# Editing a nanobody against a PRC-barrel domain-containing protein

The target was a PRC-barrel domain-containing protein from Acidobacteriota.

Target sequence, possibly a single domain of the protein: MELLFGSHVRSGGRRLGYLAGVEVDGVSRRVTKIVFSQDGKLGSQAHTQSLEAVRVERGTLVLGDAPAPSSASAAAEPILLSRSVRVVRQGKHAGRVAGVVVGELGAIEAAVGRQHWWSGRYRVPAAALDLSHPGEIRTGAVTSRAV

Starting nanobody, numbered sequentially along the chain: EVQLLESGGGLVQAGDSLRLSCAASGRTSSIYAMGWFRQAPGKEREFVAAITQIGGDTYYADSVKGRFTISRDNAKNTVYLQMNSLKPEDTAIYYCAAQSPSYSGRPSDERSYAYWGQGTQVTVSS

Computed backbone of the complex, before any changes:
């Protein structure tokens, strides 16, 4: 499932806004929540939704009912990924985060980066991601073109 | 710029309660989370509690769980730390801090906080 920032967010037939970010558990490296808003920006008007209530249909995020709270009260601490987060590839600025690819149970399969608005997106595989630096994702890996 | 103004510190006895406040002003739309850190004399600064401004999720250091409660008033751009059952070990300077999306990281990582208050003293006598 590919979660691209700026994608439409809907519930039923109703337009809710645009994907602005995702929250990632810094220990398990799983996406737990999406962040969305009417203008696609972060701020006090932004909303969150559990990833378990999110499906992607033709590039649109469709919200369903939130699952009941689980007793998984891990000491997990979220990291926000958004367009404000830089990509550093082999020590050099390589653009900003444009989204994430998630697998089962929200596991990150790749980060999606983009250097410029006119350039193609690229993927950084999860095995090469370093999320331990605030405001950045770091990698030493050769990236592949996102599809 | 974001400015943070702490208030509510003071001298209390063990077992007492105290409520700290932190008001944010300036470009508050750039705040993702707010939190409290503390530094006792001769010790490193340590995480106490944090709350996200979107979603209202809370995080606590193990040493304060069950005694301290962080809360927010988004209309006033203010967070509160309710400190109950205070112990002499809670004596410290308490700092309010704010995390921006450009420095996003774990709430307990002080490197993820771009803005800091000047601190307020809390002293708990036995």
């Amino acid at each position: 499932m590919e979660l691209l920032f700026g994608s439409h967010v809907r519930s039923g037939g109703r337009r809710l806004g645009y994907l602005a970010g995702v929250e990632v558990d810094g220990v398990s490296r799983r996406v737990t929540k999406i962040v969305f808003s009417q203008d696609g920006k972060l701020g006090s008007q932004a909303h969150t939704q559990s990833l378990e209530a999110v499906r992607v249909e033709r590039g649109t995020l469709v919200l369903g009912d939130a699952p009941a709270p689980s007793s998984a009260s891990a000491a997990a601490e979220p990291i926000l990924l958004s367009r404000s987060v830089r990509v550093v590839r082999q020590g050099k600025h390589a653009g900003r985060v444009a989204g994430v690819v998630v697998g089962e149970l929200g596991a990150i399969e790749a980060a999606v980066g983009r250097q410029h608005w006119w350039s193609g997106r690229y993927r950084v595989p999860a095995a090469a991601l370093d999320l331990s630096h605030p405001g950045e994702i770091r990698t030493g890996a050769v990236t592949s073109r996102a599809v | 710029e974001v400015q943070l103004l702490e208030s509510g510190g003071g001298l209390v006895q063990a077992g007492d309660s105290l409520r700290l406040s932190c008001a944010a002003s300036g470009r508050t739309s750039s705040i993702y989370a707010m939190g409290w850190f503390r530094q006792a004399p001769g010790k490193e600064r340590e995480f106490v509690a944090a709350i996200t401004q979107i979603g209202g999720d809370t995080y606590y250091a193990d040493s304060v769980k069950g005694r301290f409660t962080i809360s927010r008033d988004n209309a006033k751009n203010t967070v509160y730390l309710q400190m109950n059952s205070l112990k002499p070990e809670d004596t410290a300077i308490y700092y309010c801090a704010a995390q921006s999306p450009s420095y996003s990281g774990r709430p307990s990582d002080e490197r993820s906080y771009a803005y800091w208050g000047q601190g307020t003293q809390v002293t708990v006598s036995s």

All structures and outcomes here were predicted by computer, and none was measured in an experiment.

## Asparagine in place of Ser102

The first variant carried asparagine in place of Ser102, a CDR3 residue that only grazed the target's Ser84, Arg86 and Gly135. The edit was expected to hurt binding, so the starting design remained the baseline.

Asn102 formed a hydrogen bond to the target's Ser84, and the binder's Tyr59 picked up packing against target Glu77. These gains did not explain the decline, although a new hydrogen bond need not repay the cost of stripping water from an amide.

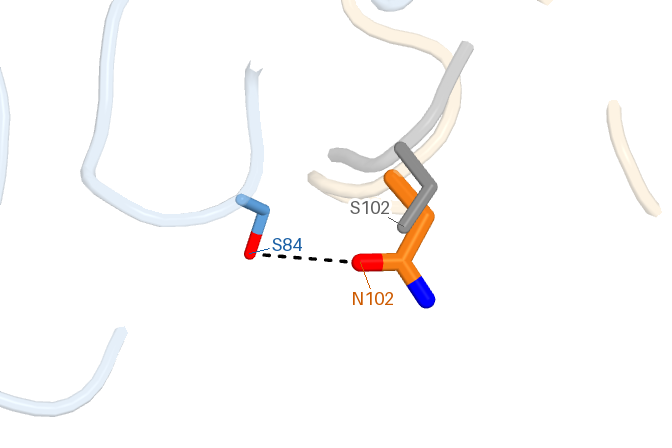
Asparagine in place of Ser102 beside target Ser84, with the old side chain in gray, the new one in orange and the target in blue. Only one of the repeated predictions is pictured each time, with dashes for its possible hydrogen bonds; the text goes by what most predictions agree on, which may be fewer bonds.

## Valine in place of Ser112

Further along CDR3, valine was tried in place of Ser112, which rested against the target's Pro134. This was expected to hurt badly, and the serine stayed.

The variant had no reliable binding pose from which to read contacts. A hydrophobic group might seem a natural partner for proline, but valine branches close to the backbone and may have been too wide here.

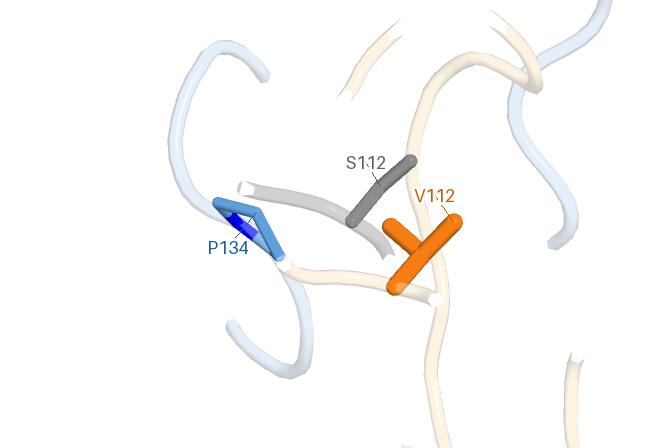
Valine in place of Ser112, with target Pro134.

## Phenylalanine in place of Tyr32

In CDR1, Tyr32 hydrogen-bonded to the target's Glu23 and packed against its Leu80. Phenylalanine in place of Tyr32 was expected to hurt, and was not kept.

The ring still lay against Leu80, but the bond to Glu23 was gone. Since the two side chains differ only by a hydroxyl, its donation to the carboxylate was probably what favored tyrosine.

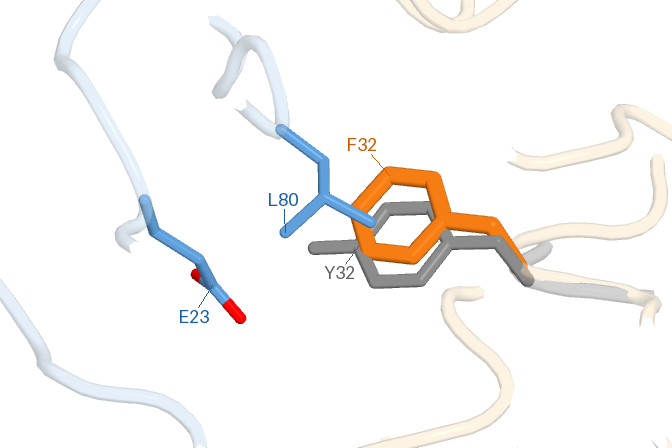
Phenylalanine in place of Tyr32, with target Glu23 and Leu80.

## Glycine in place of Ser29

Another CDR1 variant had glycine in place of Ser29, which lay at the fringe of the target's Leu42 and Gly43. The edit was expected to help, and it entered the baseline.

Gly29 was just as marginal to those residues, so contacts offered no explanation. Glycine can adopt backbone angles that strain other residues, which perhaps let the loop settle more comfortably.

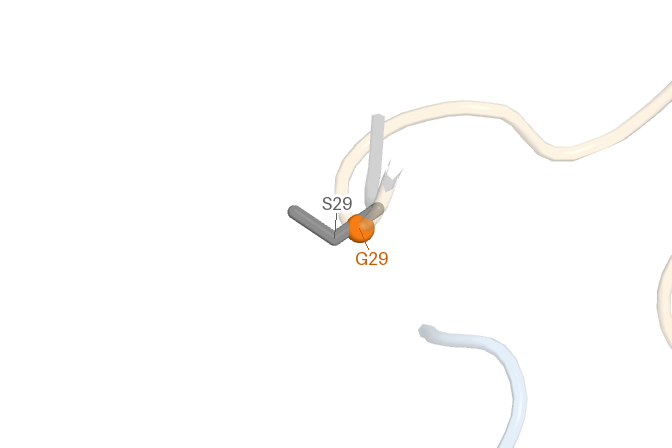
Glycine in place of Ser29, with no target residue near enough to be drawn.

## Threonine in place of Ser108

Ser108 in CDR3 hydrogen-bonded to the target's Glu77 through both backbone and side chain. With threonine in place of Ser108, the edit was expected to hurt severely, and the baseline stood.

No dependable pose emerged. Threonine retains a hydroxyl, so the likelier difficulty was its branching methyl group, which may have crowded the loop as it was then shaped.

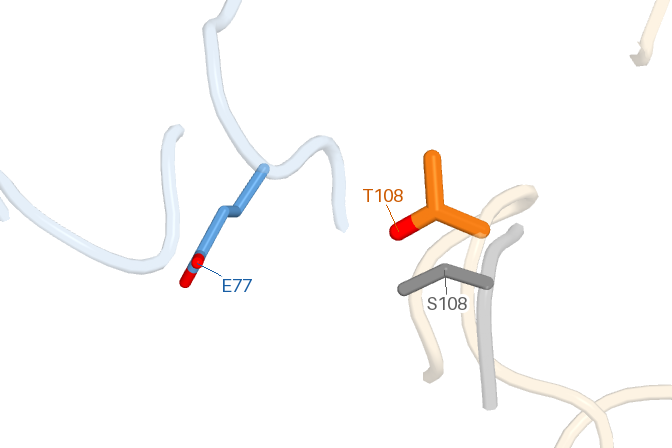
Threonine in place of Ser108, with target Glu77.

## Aspartate in place of Gly105

Aspartate was introduced in place of Gly105, where CDR3 brushed past the target's Pro78, Ile79 and Pro134. It was expected to hurt greatly and was discarded.

The complex could not be modelled with confidence. Plausibly, the edit pushed a charge into a narrow, largely nonpolar space, or removed backbone freedom that the loop needed.

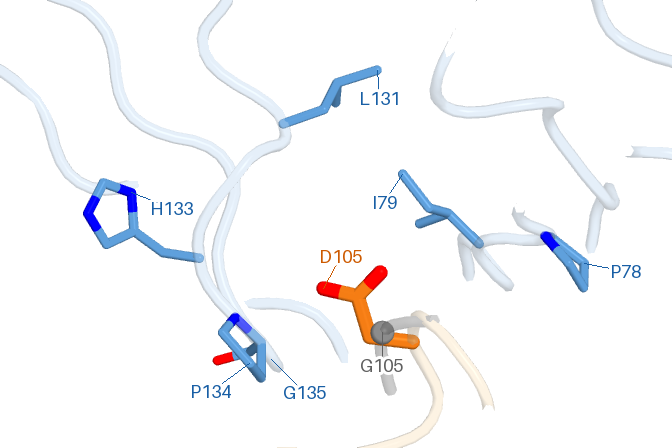
Aspartate in place of Gly105, among target Pro78, Ile79, Leu131, His133, Pro134 and Gly135.

## Alanine in place of Pro101

Pro101 in CDR3 packed against the target's Leu42. Alanine in place of Pro101 was expected to hurt, so the proline was retained.

Ala101 merely skimmed the target's Leu42, Leu80, Ser82 and Ser84, and the backbone of binder Ser108 lost its bond to Glu77. The proline ring probably supplied both nonpolar surface and stiffness that a methyl group could not match.

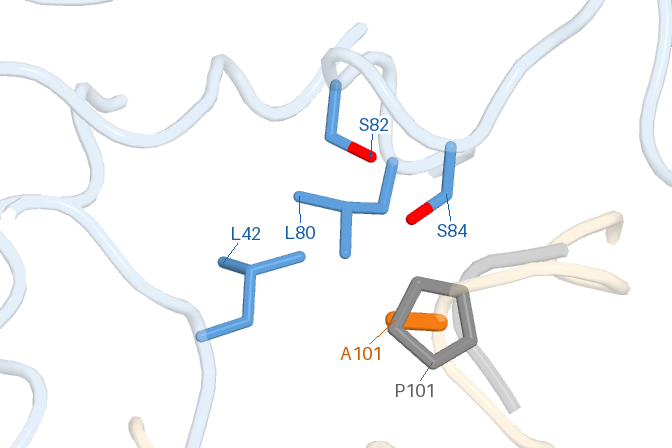
Alanine in place of Pro101, with target Leu42, Leu80, Ser82 and Ser84.

## Isoleucine in place of Arg106

The next variant had isoleucine in place of Arg106, a CDR3 residue lying against the target's Glu77 and Ile79. This edit was expected to hurt heavily, and arginine remained.

No trustworthy pose was found. Arginine offers a flexible hydrocarbon stem for packing and a positive tip suited to an acidic neighbor. Isoleucine, shorter, branched and uncharged, probably could not serve such a mixed surface.

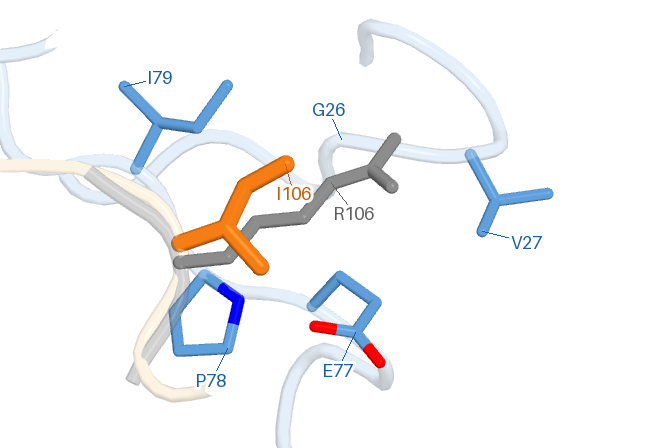
Isoleucine in place of Arg106, with target Gly26, Val27, Glu77, Pro78 and Ile79.

## Threonine in place of Ile54

In CDR2, Ile54 packed on the target's Val35, Ala46 and His47. Threonine in place of Ile54 was expected to hurt, leaving the baseline unchanged.

Thr54 kept Ala46 and His47 and hydrogen-bonded to the backbone of target Gly43, but it no longer packed on Val35. Elsewhere, the backbone bond between binder Ser104 and target Gly135 disappeared. The new polar contact apparently did not make up for these losses.

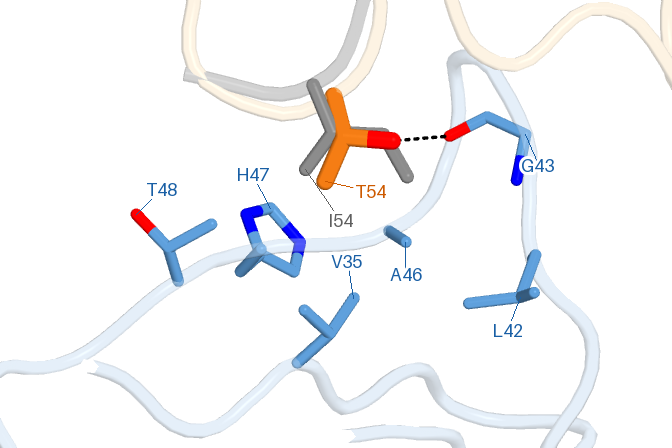
Threonine in place of Ile54, with target Val35, Leu42, Gly43, Ala46, His47 and Thr48.

## Arginine in place of Tyr103

Arginine was placed in CDR3 in place of Tyr103, which made only glancing contact with the target's Pro134 and Gly135. The change was expected to help and joined Gly29 in the baseline.

Arg103 was equally peripheral. The binder's Pro101, however, gained packing on target Leu80, while Ser108 lost its backbone bond to Glu77. The benefit may have come indirectly from a shift of the loop, though these mixed changes did not settle the matter.

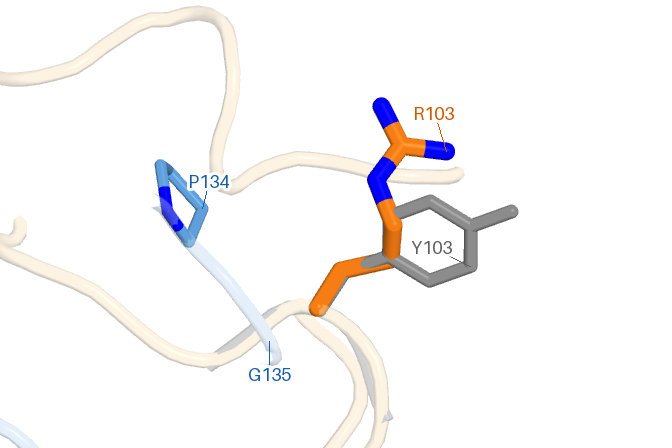
Arginine in place of Tyr103, with target Pro134 and Gly135.

## Leucine in place of Pro107

Pro107 in CDR3 sat against the target's Glu77 and Pro78. Leucine in place of Pro107 was expected to help, and this variant became the baseline.

Leu107 preserved the packing and added a backbone hydrogen bond to Glu77, while the binder's Arg106 exchanged packing on Glu77 for a salt bridge. Proline lacks a backbone NH, so replacing it likely freed a donor and let the loop engage the glutamate more fully.

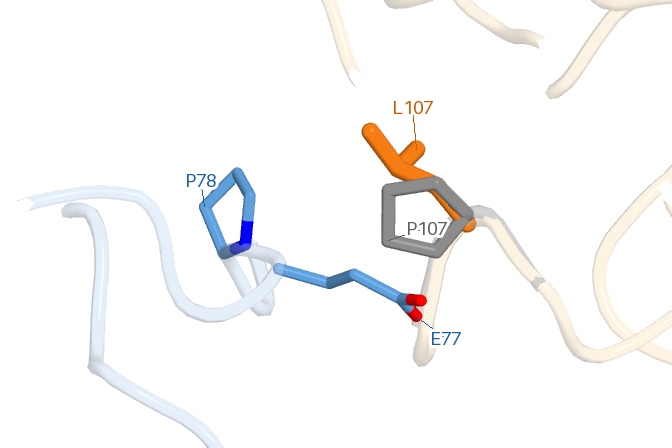
Leucine in place of Pro107, with target Glu77 and Pro78.

## Methionine in place of Ser108

In the updated baseline, Ser108 again bonded to the target's Glu77 through backbone and side chain. Methionine in place of Ser108 was expected neither to help nor to hurt, and was not adopted.

Met108 packed against Glu77 without hydrogen-bonding to it, and the binder's Arg106 regained packing there. Nonpolar contact may have offset the lost bonds, and an unbranched side chain evidently could be accommodated.

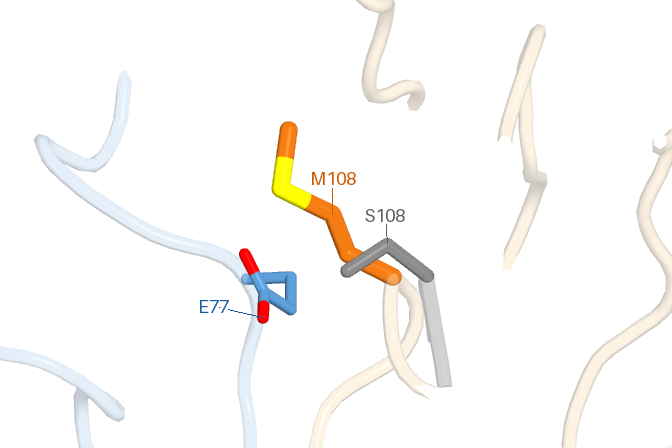
Methionine in place of Ser108, with target Glu77.

## Alanine in place of Ser108

Alanine in place of Ser108 removed the hydroxyl that bonded to the target's Glu77. Little difference in binding was expected, and serine was kept.

Ala108 scarcely reached Glu77, suggesting that the serine's bonds were dispensable in this baseline. The earlier result with threonine thus pointed toward branching, although threonine had been tried only before Arg103 and Leu107 were present.

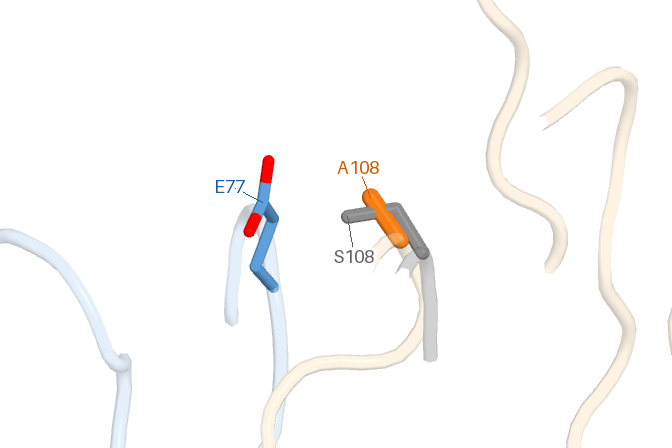
Alanine in place of Ser108, with target Glu77.

## Methionine in place of Asp109

This variant carried methionine in place of Asp109, a CDR3 residue just within reach of the target's Pro134. The expected effect was neutral, so the baseline held.

Met109 packed onto Pro134, but the binder's Arg111 lost its hydrogen bond to the backbone of target Ser132. The changes may have cancelled, or neither may have mattered much.

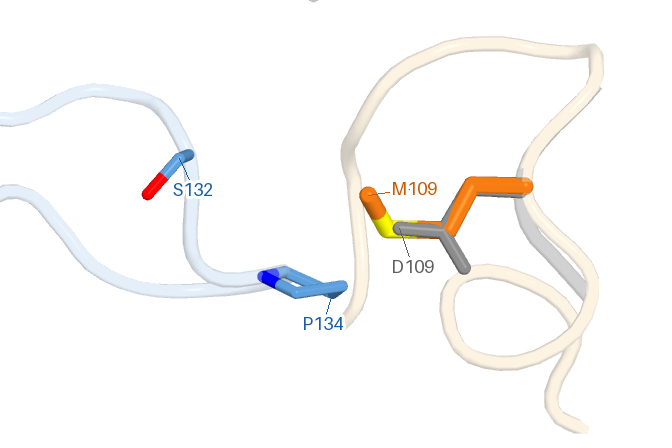
Methionine in place of Asp109, with target Ser132 and Pro134.

## Lysine in place of Arg111

Arg111 in CDR3 bonded to the backbone of the target's Ser132 and packed on Pro134. Lysine in place of Arg111 was expected to leave binding much as it was, and was not carried forward.

Lys111 kept the positive charge but lost the bond and only brushed Pro134. Arginine's specific contacts therefore seemed to contribute little.

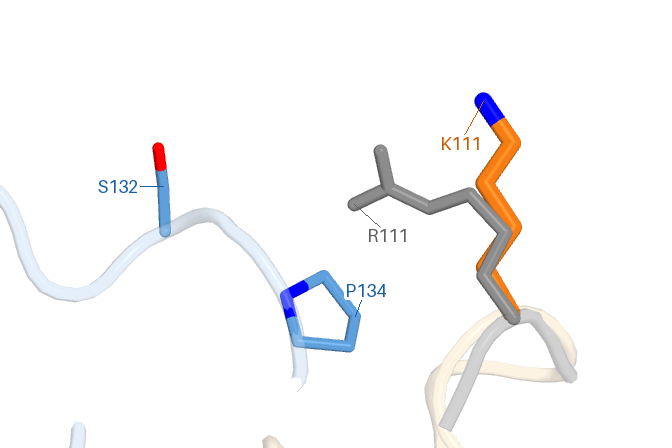
Lysine in place of Arg111, with target Ser132 and Pro134.

## The resulting design

The best design combined glycine in place of Ser29, arginine in place of Tyr103 and leucine in place of Pro107. Its interface was modelled with confidence, and it was predicted to bind far better than the starting nanobody.

Final sequence: EVQLLESGGGLVQAGDSLRLSCAASGRTGSIYAMGWFRQAPGKEREFVAAITQIGGDTYYADSVKGRFTISRDNAKNTVYLQMNSLKPEDTAIYYCAAQSPSRSGRLSDERSYAYWGQGTQVTVSS

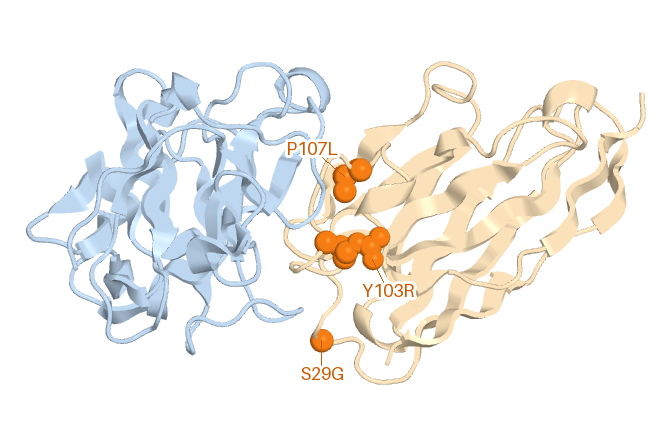
The whole final complex, with the target in pale blue, the binder in pale orange and the side chains that differ from the start as orange spheres.

## What the target wanted from a binder

The predictions favored a CDR3 fitted closely to the target's Glu77 through Leu80. On the binder, this meant a long, positive side chain at 106, leucine with its free backbone NH at 107, glycine at 105, and proline at 101 against target Leu42 and Leu80. Binder Ser104 bonded to the backbones of target Leu80 and Gly135, but was never varied.

Outside CDR3, they favored a hydroxyl-bearing ring at 32 for target Glu23 and Leu80, and a hydrophobic side chain at 54 for the patch around target Val35. Binder Asp57 paired with target Lys33 and Tyr59 packed on Glu77 and Pro78, both untested. At the margins, glycine at 29 and arginine at 103 were preferred, while 109 and 111 tolerated the replacements tried.

The predictions weighed most heavily against aspartate at 105 and against side chains branched near the backbone at 106, 108 and 112. They also disfavored asparagine at 102 and threonine at 54, where an added hydrogen bond accompanied weaker predicted binding.